Student: How does a binder cover a leucine-rich helical surface while also accommodating the arginines and carboxylates scattered along it? That is the problem posed by this MerR family transcriptional regulator from Nitrosomonadaceae.

Target: MMTGESEREAGGQDQPHGPKLSGVILDEEHLLTLTEISQACSVQTGYIIELVDEGLLTPESGPEISPGEAPHFWRFTGAQMRRARRASRLQVDLGINLAGVALALQLLDEIEALRERLEALDRANRTWED

Starting minibinder: MSEEERKIREYREEIRQLNSILARKLRSASPEQRARAVRQVNEQYDQLEKVLDDSSASFDDFEKAFAAFKYNLLRLIEEL

Backbone model:
């Protein structure tokens, strides 16, 4: 019988607890393809390719073979899906040009990072016991 | 540089400053203060998301939503 030694890496904060899309473990395991991220954002794949070309999205795996054929090999996290969705809203619905979209996405990234930090601090404080 | 780009750049700088101050103050904040901060920031972020999800919103609506988010961060910092 194995003496399963539990490892407590779960104490870190890089492990979401929940469901796939909002807290999905997208950092390392279930990445989205170009088609999947386009469908999730209700945009054409050409739009996603444009965001990557402009530096607004950075695929996780990067091109391992050739830049010319890279789009089909790209993989995207859920965070990058949310970023692409935000880019589409800012550009198509709010009428912001692409340079402004880039800055707005960075602003939103900074706000989301604040939220995550606050939630981590609050969880540690709530203490808990169960 | 367009006005939109310049305004958003200023907003980013303001948010970075406020984030730094808030993080420092929350390290010594009470549990009740931290819980309130989480609630308020989540509520304000949700309001910002509603503007982003509103296909009829304009850049001016985005600016108003961001201004409200910033104002509430400032209030939170002042209460700490």
């Amino acid at each position: 019988m194995m003496t399963g030694e539990s490892e407590r890496e779960a104490g870190g904060q890089d492990q979401p607890h929940g469901p796939k899309l909002s807290g999905v473990i997208l950092d390392e395991e279930h990445l989205l393809t170009l088609t999947e991220i386009s469908q999730a954002c209700s945009v054409q794949t050409g739009y996603i390719i444009e965001l990557v070309d402009e530096g607004l999205l950075t695929p996780e795996s990067g091109p391992e073979i050739s830049p010319g054929e890279a789009p089909h090999f790209w993989r995207f996290t859920g965070a990058q899906m949310r970023r692409a969705r935000r880019a589409s809203r800012l550009q198509v619905d709010l009428g912001i040009n692409l340079a402004g979209v880039a800055l707005a996405l960075q602003l939103l990234d900074e706000i989301e990072a604040l939220r995550e930090r606050l939630e981590a601090l609050d969880r540690a404080n709530r203490t808990w016991e169960d | 540089m367009s006005e939109e780009e310049r305004k958003i750049r200023e907003y980013r700088e303001e948010i970075r400053q406020l984030n730094s101050i808030l993080a420092r103050k929350l390290r010594s904040a009470s549990p009740e203060q931290r819980a309130r901060a989480v609630r308020q920031v989540n509520e304000q972020y949700d309001q910002l998301e509603k503007v982003l999800d509103d296909s009829s919103a304009s850049f001016d609506d985005f600016e108003k939503a961001f201004a409200a988010f910033k104002y509430n961060l400032l209030r939170l910092i002042e209460e700490l």

Tutor: The binder meets it with three helices. All structures and changes in binding here are predictions, not measurements. Replacements are always in the binder, and residues numbered above 80 belong to the target. Each mutant is built on, and compared with, the best design so far.

Student: Could E5->I + A57->Q give the binder a tighter hold?

Tutor: No, a looser hold is predicted. In helix 1, E5 rests against target A99, G100 and L103, whereas isoleucine misses A99. Loop position 57 only grazes the target either way. New hydrophobic contacts appear elsewhere, so the contacts leave the decline unexplained.

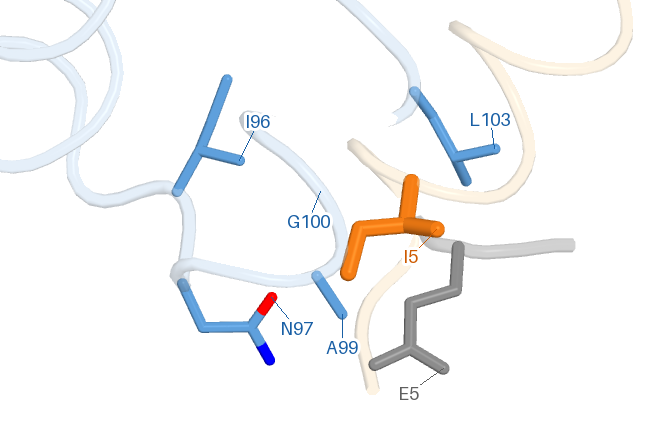
E5->I near target A99, G100 and L103, with the old side chain gray, the new one orange and target residues blue. Throughout, dashed lines are the polar contacts of just the one model drawn; some don't hold up in repeat predictions, and the text doesn't count them.

Student: Which way does binding move with I15->T + N42->F + L52->I?

Tutor: Downward, in the prediction. In helix 2, F42 still touches target R115 and E119 but cannot make asparagine's hydrogen bonds to them, a plausible cost. T15 adds contact with I111, while I52 gives up L90 and gains a backbone hydrogen bond to R89.

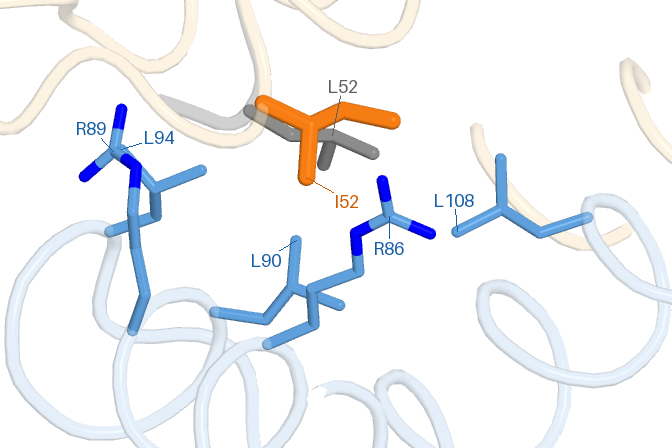
L52->I near target R86, R89, L90 and L108.

Student: Is R12->P + L26->I + A35->S a stronger binder, a weaker one, or unchanged?

Tutor: A weaker one, as modelled. R12 hydrogen-bonds to target Q106, pairs with E110 and lies across L103 and L107. Proline keeps only L107 and may also distort helix 1. Positions 26 and 35 retain their partners.

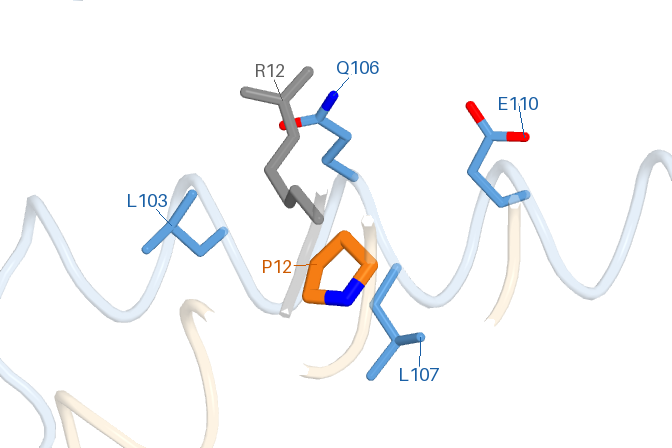
R12->P near target L103, Q106, L107 and E110.

Student: Is V38->N + F69->L likely to hurt the interaction?

Tutor: No, it is predicted to help, and both replacements carry forward. In helix 2, N38 keeps valine's contact with target L118 and adds hydrogen bonds to E119 and D122, although binder N42 loses its bond to E119. An amide seems suited to this acidic edge. L69, in helix 3, still meets I111, and its share cannot be separated.

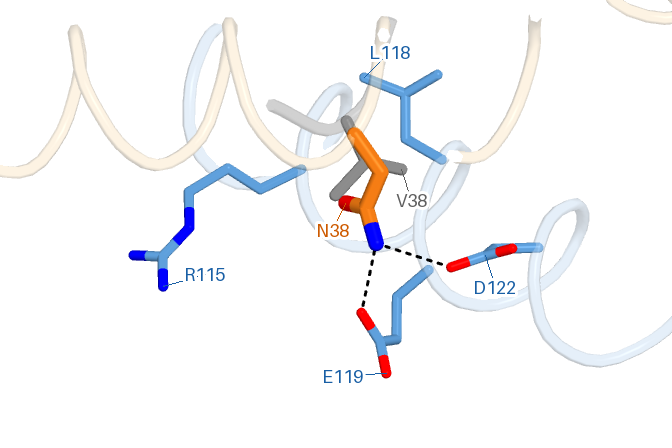
V38->N near target L118, E119 and D122.

Student: Does A23->E + D53->Y leave affinity intact?

Tutor: No, predicted affinity drops. E23 gains contact with target L114 and a salt bridge to R117, while Y53 merely brushes R86 and R89. Removing a carboxylate near those two arginines may be costly, as may the loss of binder N38's hydrogen bond to E119.

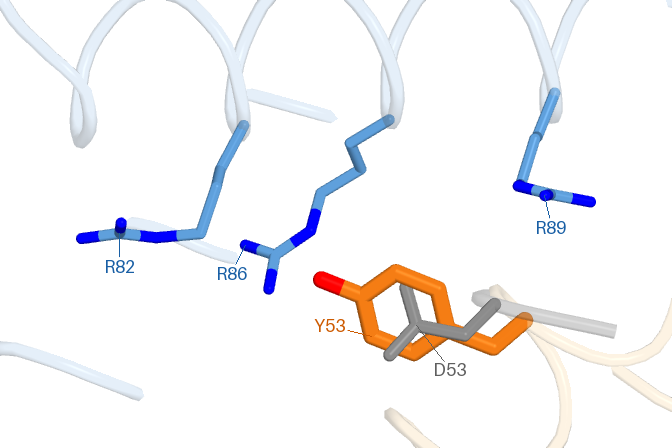
D53->Y near target R82, R86 and R89.

Student: Could R12->S + R16->V tighten the hold?

Tutor: No, the computed hold is far looser. Serine loses R12's hydrogen bond to target Q106 and hardly reaches L107. Valine touches E110 without R16's salt bridge, and binder N19 loses its bond to the E110 backbone. Helix 1 thus sheds several polar links together.

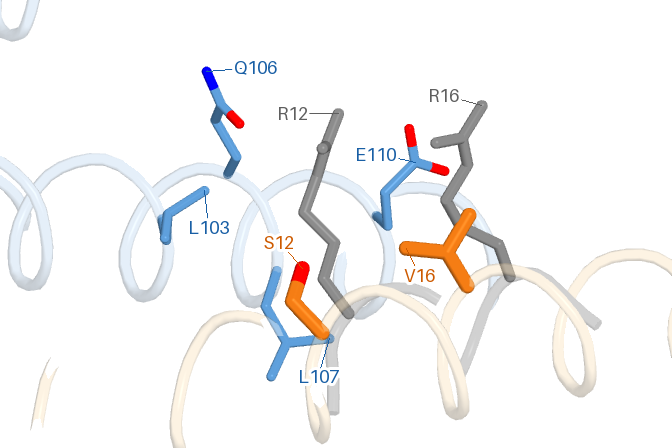
R12->S + R16->V near target Q106, L107 and E110.

Student: In which direction does A23->I + R34->K take binding?

Tutor: Upward, by prediction, making this the best design so far. In helix 1, I23 reaches target L114 as well as R117, whereas K34 has less contact with L121 than arginine does. The larger hydrophobic side chain at 23 may help, though binder L22 and L26 lose contacts and neither replacement is tested alone.

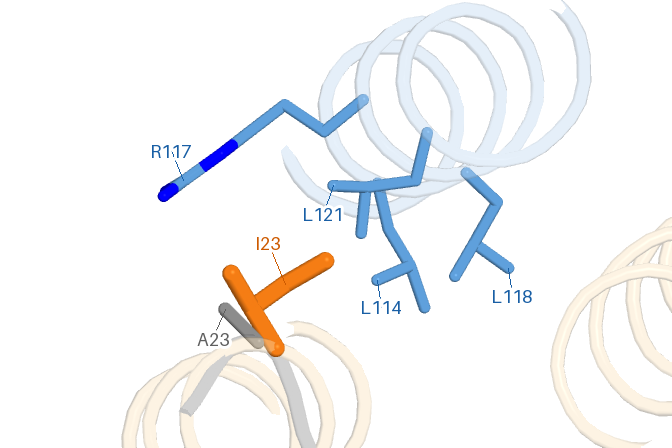
A23->I near target L114 and R117.

Student: Where does R16->E + L22->H belong: stronger, weaker or unchanged?

Tutor: Weaker, as predicted. Position 16 swaps its salt bridge with target E110 for a probably repulsive pairing of negative charges, and binder R12 loses its bridge to E110 too. H22 picks up contact with L118.

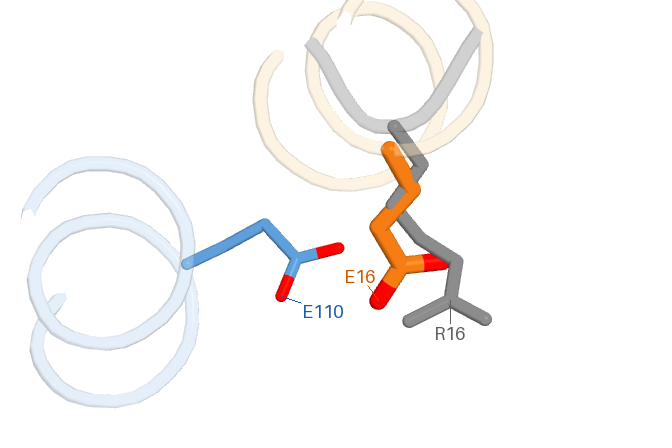
R16->E near target E110.

Student: Would E5->N + E49->Y + L69->I harm the interaction?

Tutor: Yes, it is expected to. N5 exchanges packing against target A99 and G100 for a hydrogen bond to N97. Y49 touches R86 but forfeits the salt bridge, and I69 scarcely reaches I111. Any of these losses could matter.

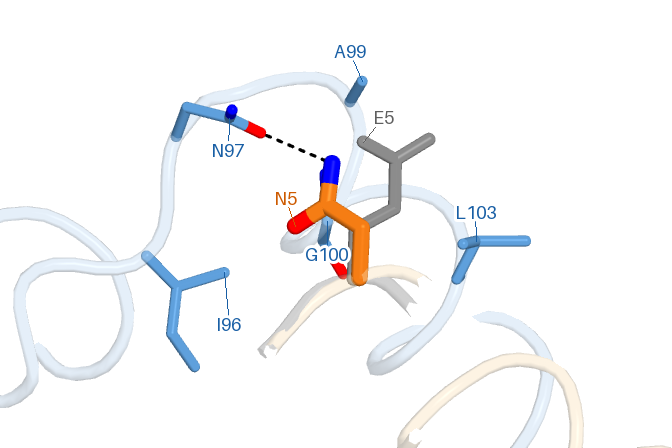
E5->N near target N97, A99 and G100.

Student: Is affinity preserved with I23->Y + N38->R + N42->E?

Tutor: No, computed affinity falls. R38 forms salt bridges with target E119 and D122, but E42 loses the hydrogen bond to R115, and Y23 trades L114 for L121. Complementary charges apparently do not guarantee a better fit.

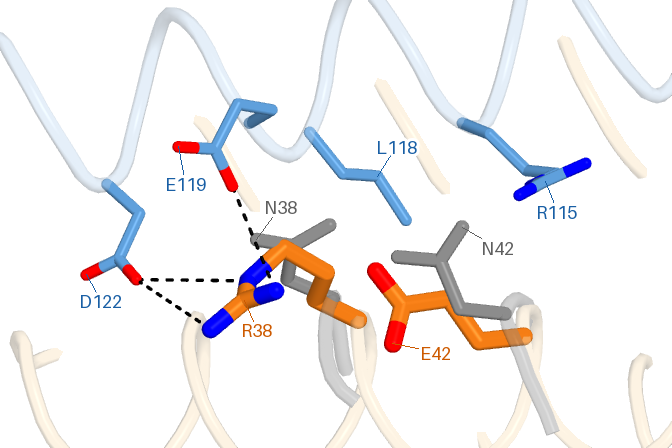
N38->R + N42->E near target R115, E119 and D122.

Student: Might E5->T + A35->D + A37->L give a firmer grip?

Tutor: No, the modelled grip is much looser. D35 puts a negative charge beside target D122, and binder N38 loses its hydrogen bond to that residue, suggesting that repulsion disturbs this patch. T5 bonds to N97 but leaves A99, while L37 settles against L118.

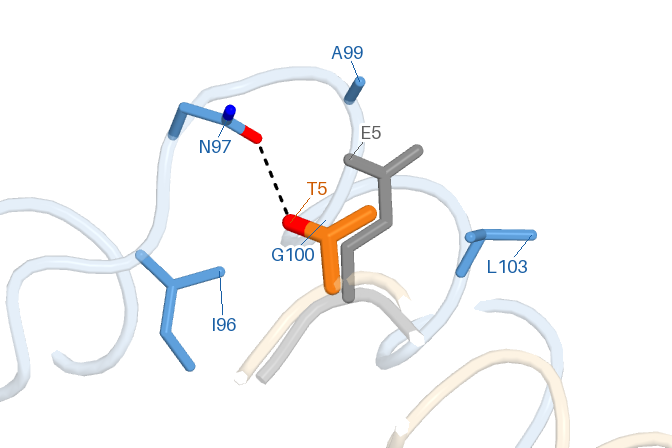
E5->T near target N97, A99 and G100.

Student: How does binding shift with R16->V + A57->S + L69->M?

Tutor: Predicted binding improves, and all three are kept. Loop residue S57 gains a backbone hydrogen bond to target R89, binder D53 pairs with R86, and binder F62 meets L90. M69 maintains contact with I111. These gains may outweigh the E110 salt bridges lost by positions 12 and 16. Since V16 is tolerated here, its earlier pairing with S12 may suffer mainly from losing R12.

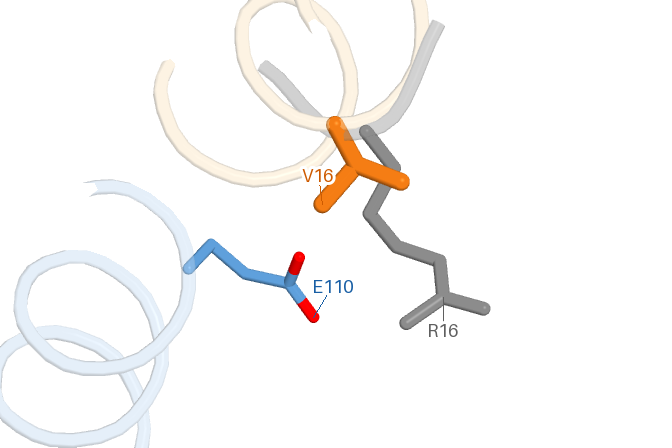
R16->V near target E110.

Student: Does K34->L + E49->W count as stronger, weaker or unchanged?

Tutor: Weaker, in the model. L34 gains packing against target L121 and N125, but W49 cannot form a salt bridge with R86, and binder D53 loses its own. That arginine appears to prefer carboxylates to an aromatic ring.

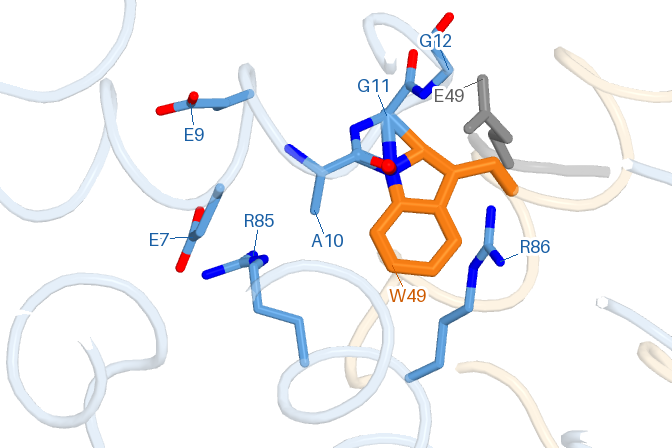
E49->W near target R85 and R86.

Student: Is R9->F + N42->W likely to damage the interaction?

Tutor: Yes, and the predicted damage is large. Position 9 touches target L103 either way. W42 lies against R115 without asparagine's hydrogen bond, and binder E5 loses a bond to N97. Every replacement tried at 42 removes the R115 bond, which suggests it matters, though none comes alone.

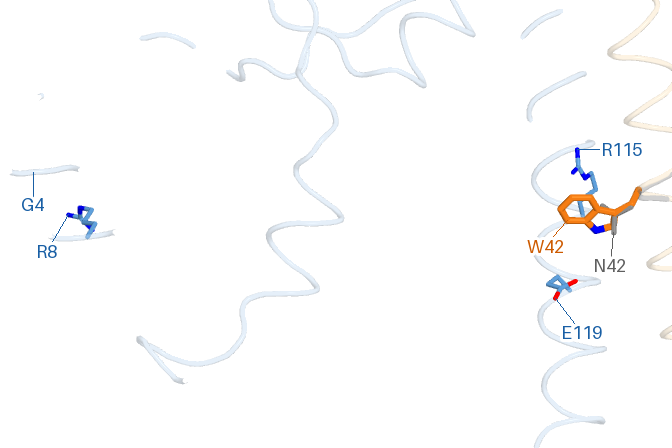
N42->W near target R115 and E119.

Student: Does affinity hold up with E49->T + L52->P?

Tutor: No, predicted affinity drops sharply. T49 loses the salt bridge to target R86, and position 52 leaves L108 for R86 and L90. Proline lacks a backbone amide hydrogen, so it may also unsettle the end of helix 2.

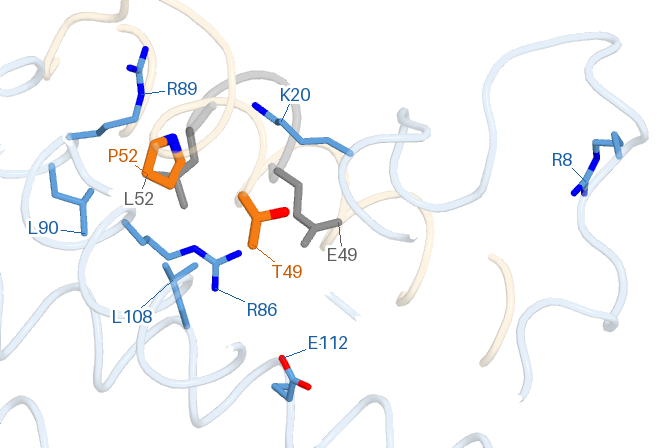
E49->T + L52->P near target R86, L90 and L108.

Student: Could A37->L + S55->N make the hold tighter?

Tutor: No, it is predicted to loosen. L37 only skims target L118, and loop residue N55 preserves the backbone hydrogen bond to R89. The contacts offer no clear reason.

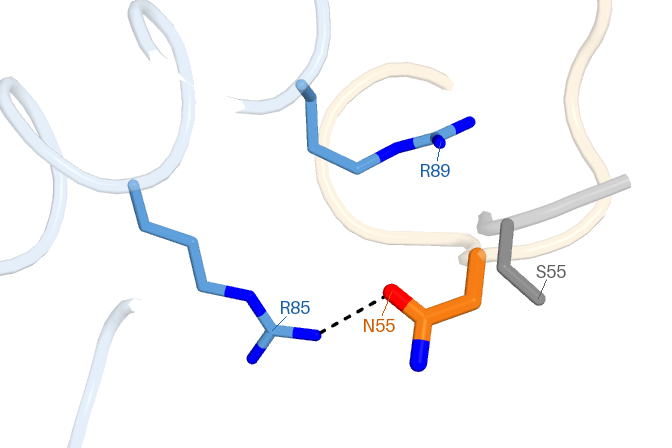
S55->N near target R85 and R89.

Student: Which way does E10->A + L74->I send binding?

Tutor: Neither way: predicted binding stays about the same, and the pair is not kept. Neither position has a lasting contact with the target, before or after.

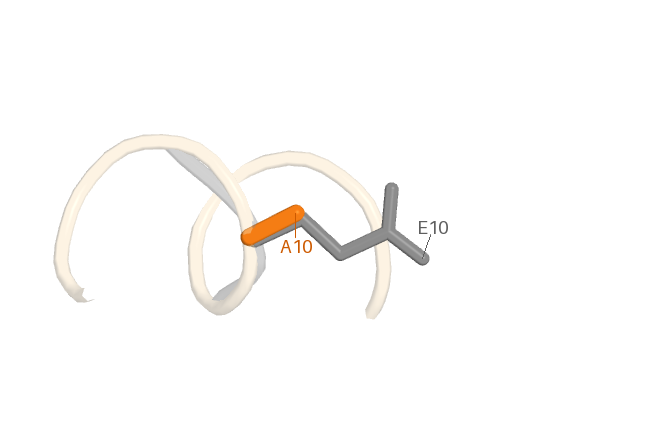
E10->A, with no target residue close enough to be drawn.

Student: Which design is best overall?

Tutor: The one carrying R16->V + A23->I + R34->K + V38->N + A57->S + F69->M. Its predicted binding is far better than the starting design's, and its interface is modelled with confidence.

Final design: MSEEERKIREYREEIVQLNSILIRKLRSASPEQKARANRQVNEQYDQLEKVLDDSSSSFDDFEKAFAAMKYNLLRLIEEL

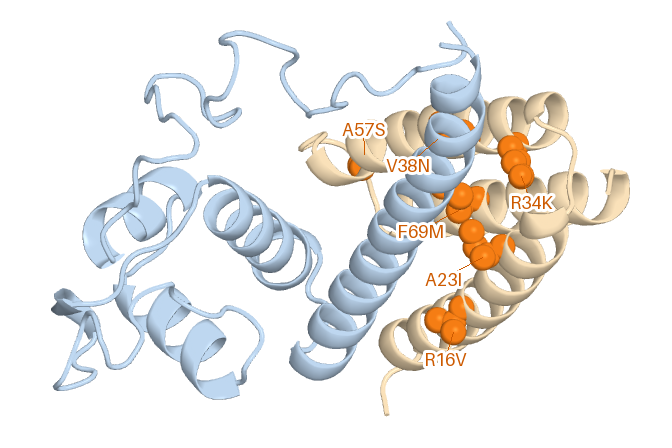
The final complex, with the target pale blue, the binder pale orange and side chains that differ from the start as orange spheres.

Student: So what does this target want from a binder?

Tutor: The predictions favor nonpolar side chains along its hydrophobic stripe: binder I8 against L103, I15 and F66 against L107, L48 and L52 against L108, M69 against I111, and I23 and V41 against L114. Binder F59 and F62 cover I96 and L90.

Around that stripe, they favor matched polar partners: arginine at 12 for Q106, small amides at 38 and 42 for E119, D122 and R115, carboxylates at 49 and 53 for R86, and a loop whose backbone bonds to R89.

They disfavor prolines in the contacting helices, acids at 16 or 35 facing target carboxylates, aromatic rings at 42 or 49, and a short side chain at 12. Because every mutant combines replacements, each of these preferences remains an inference.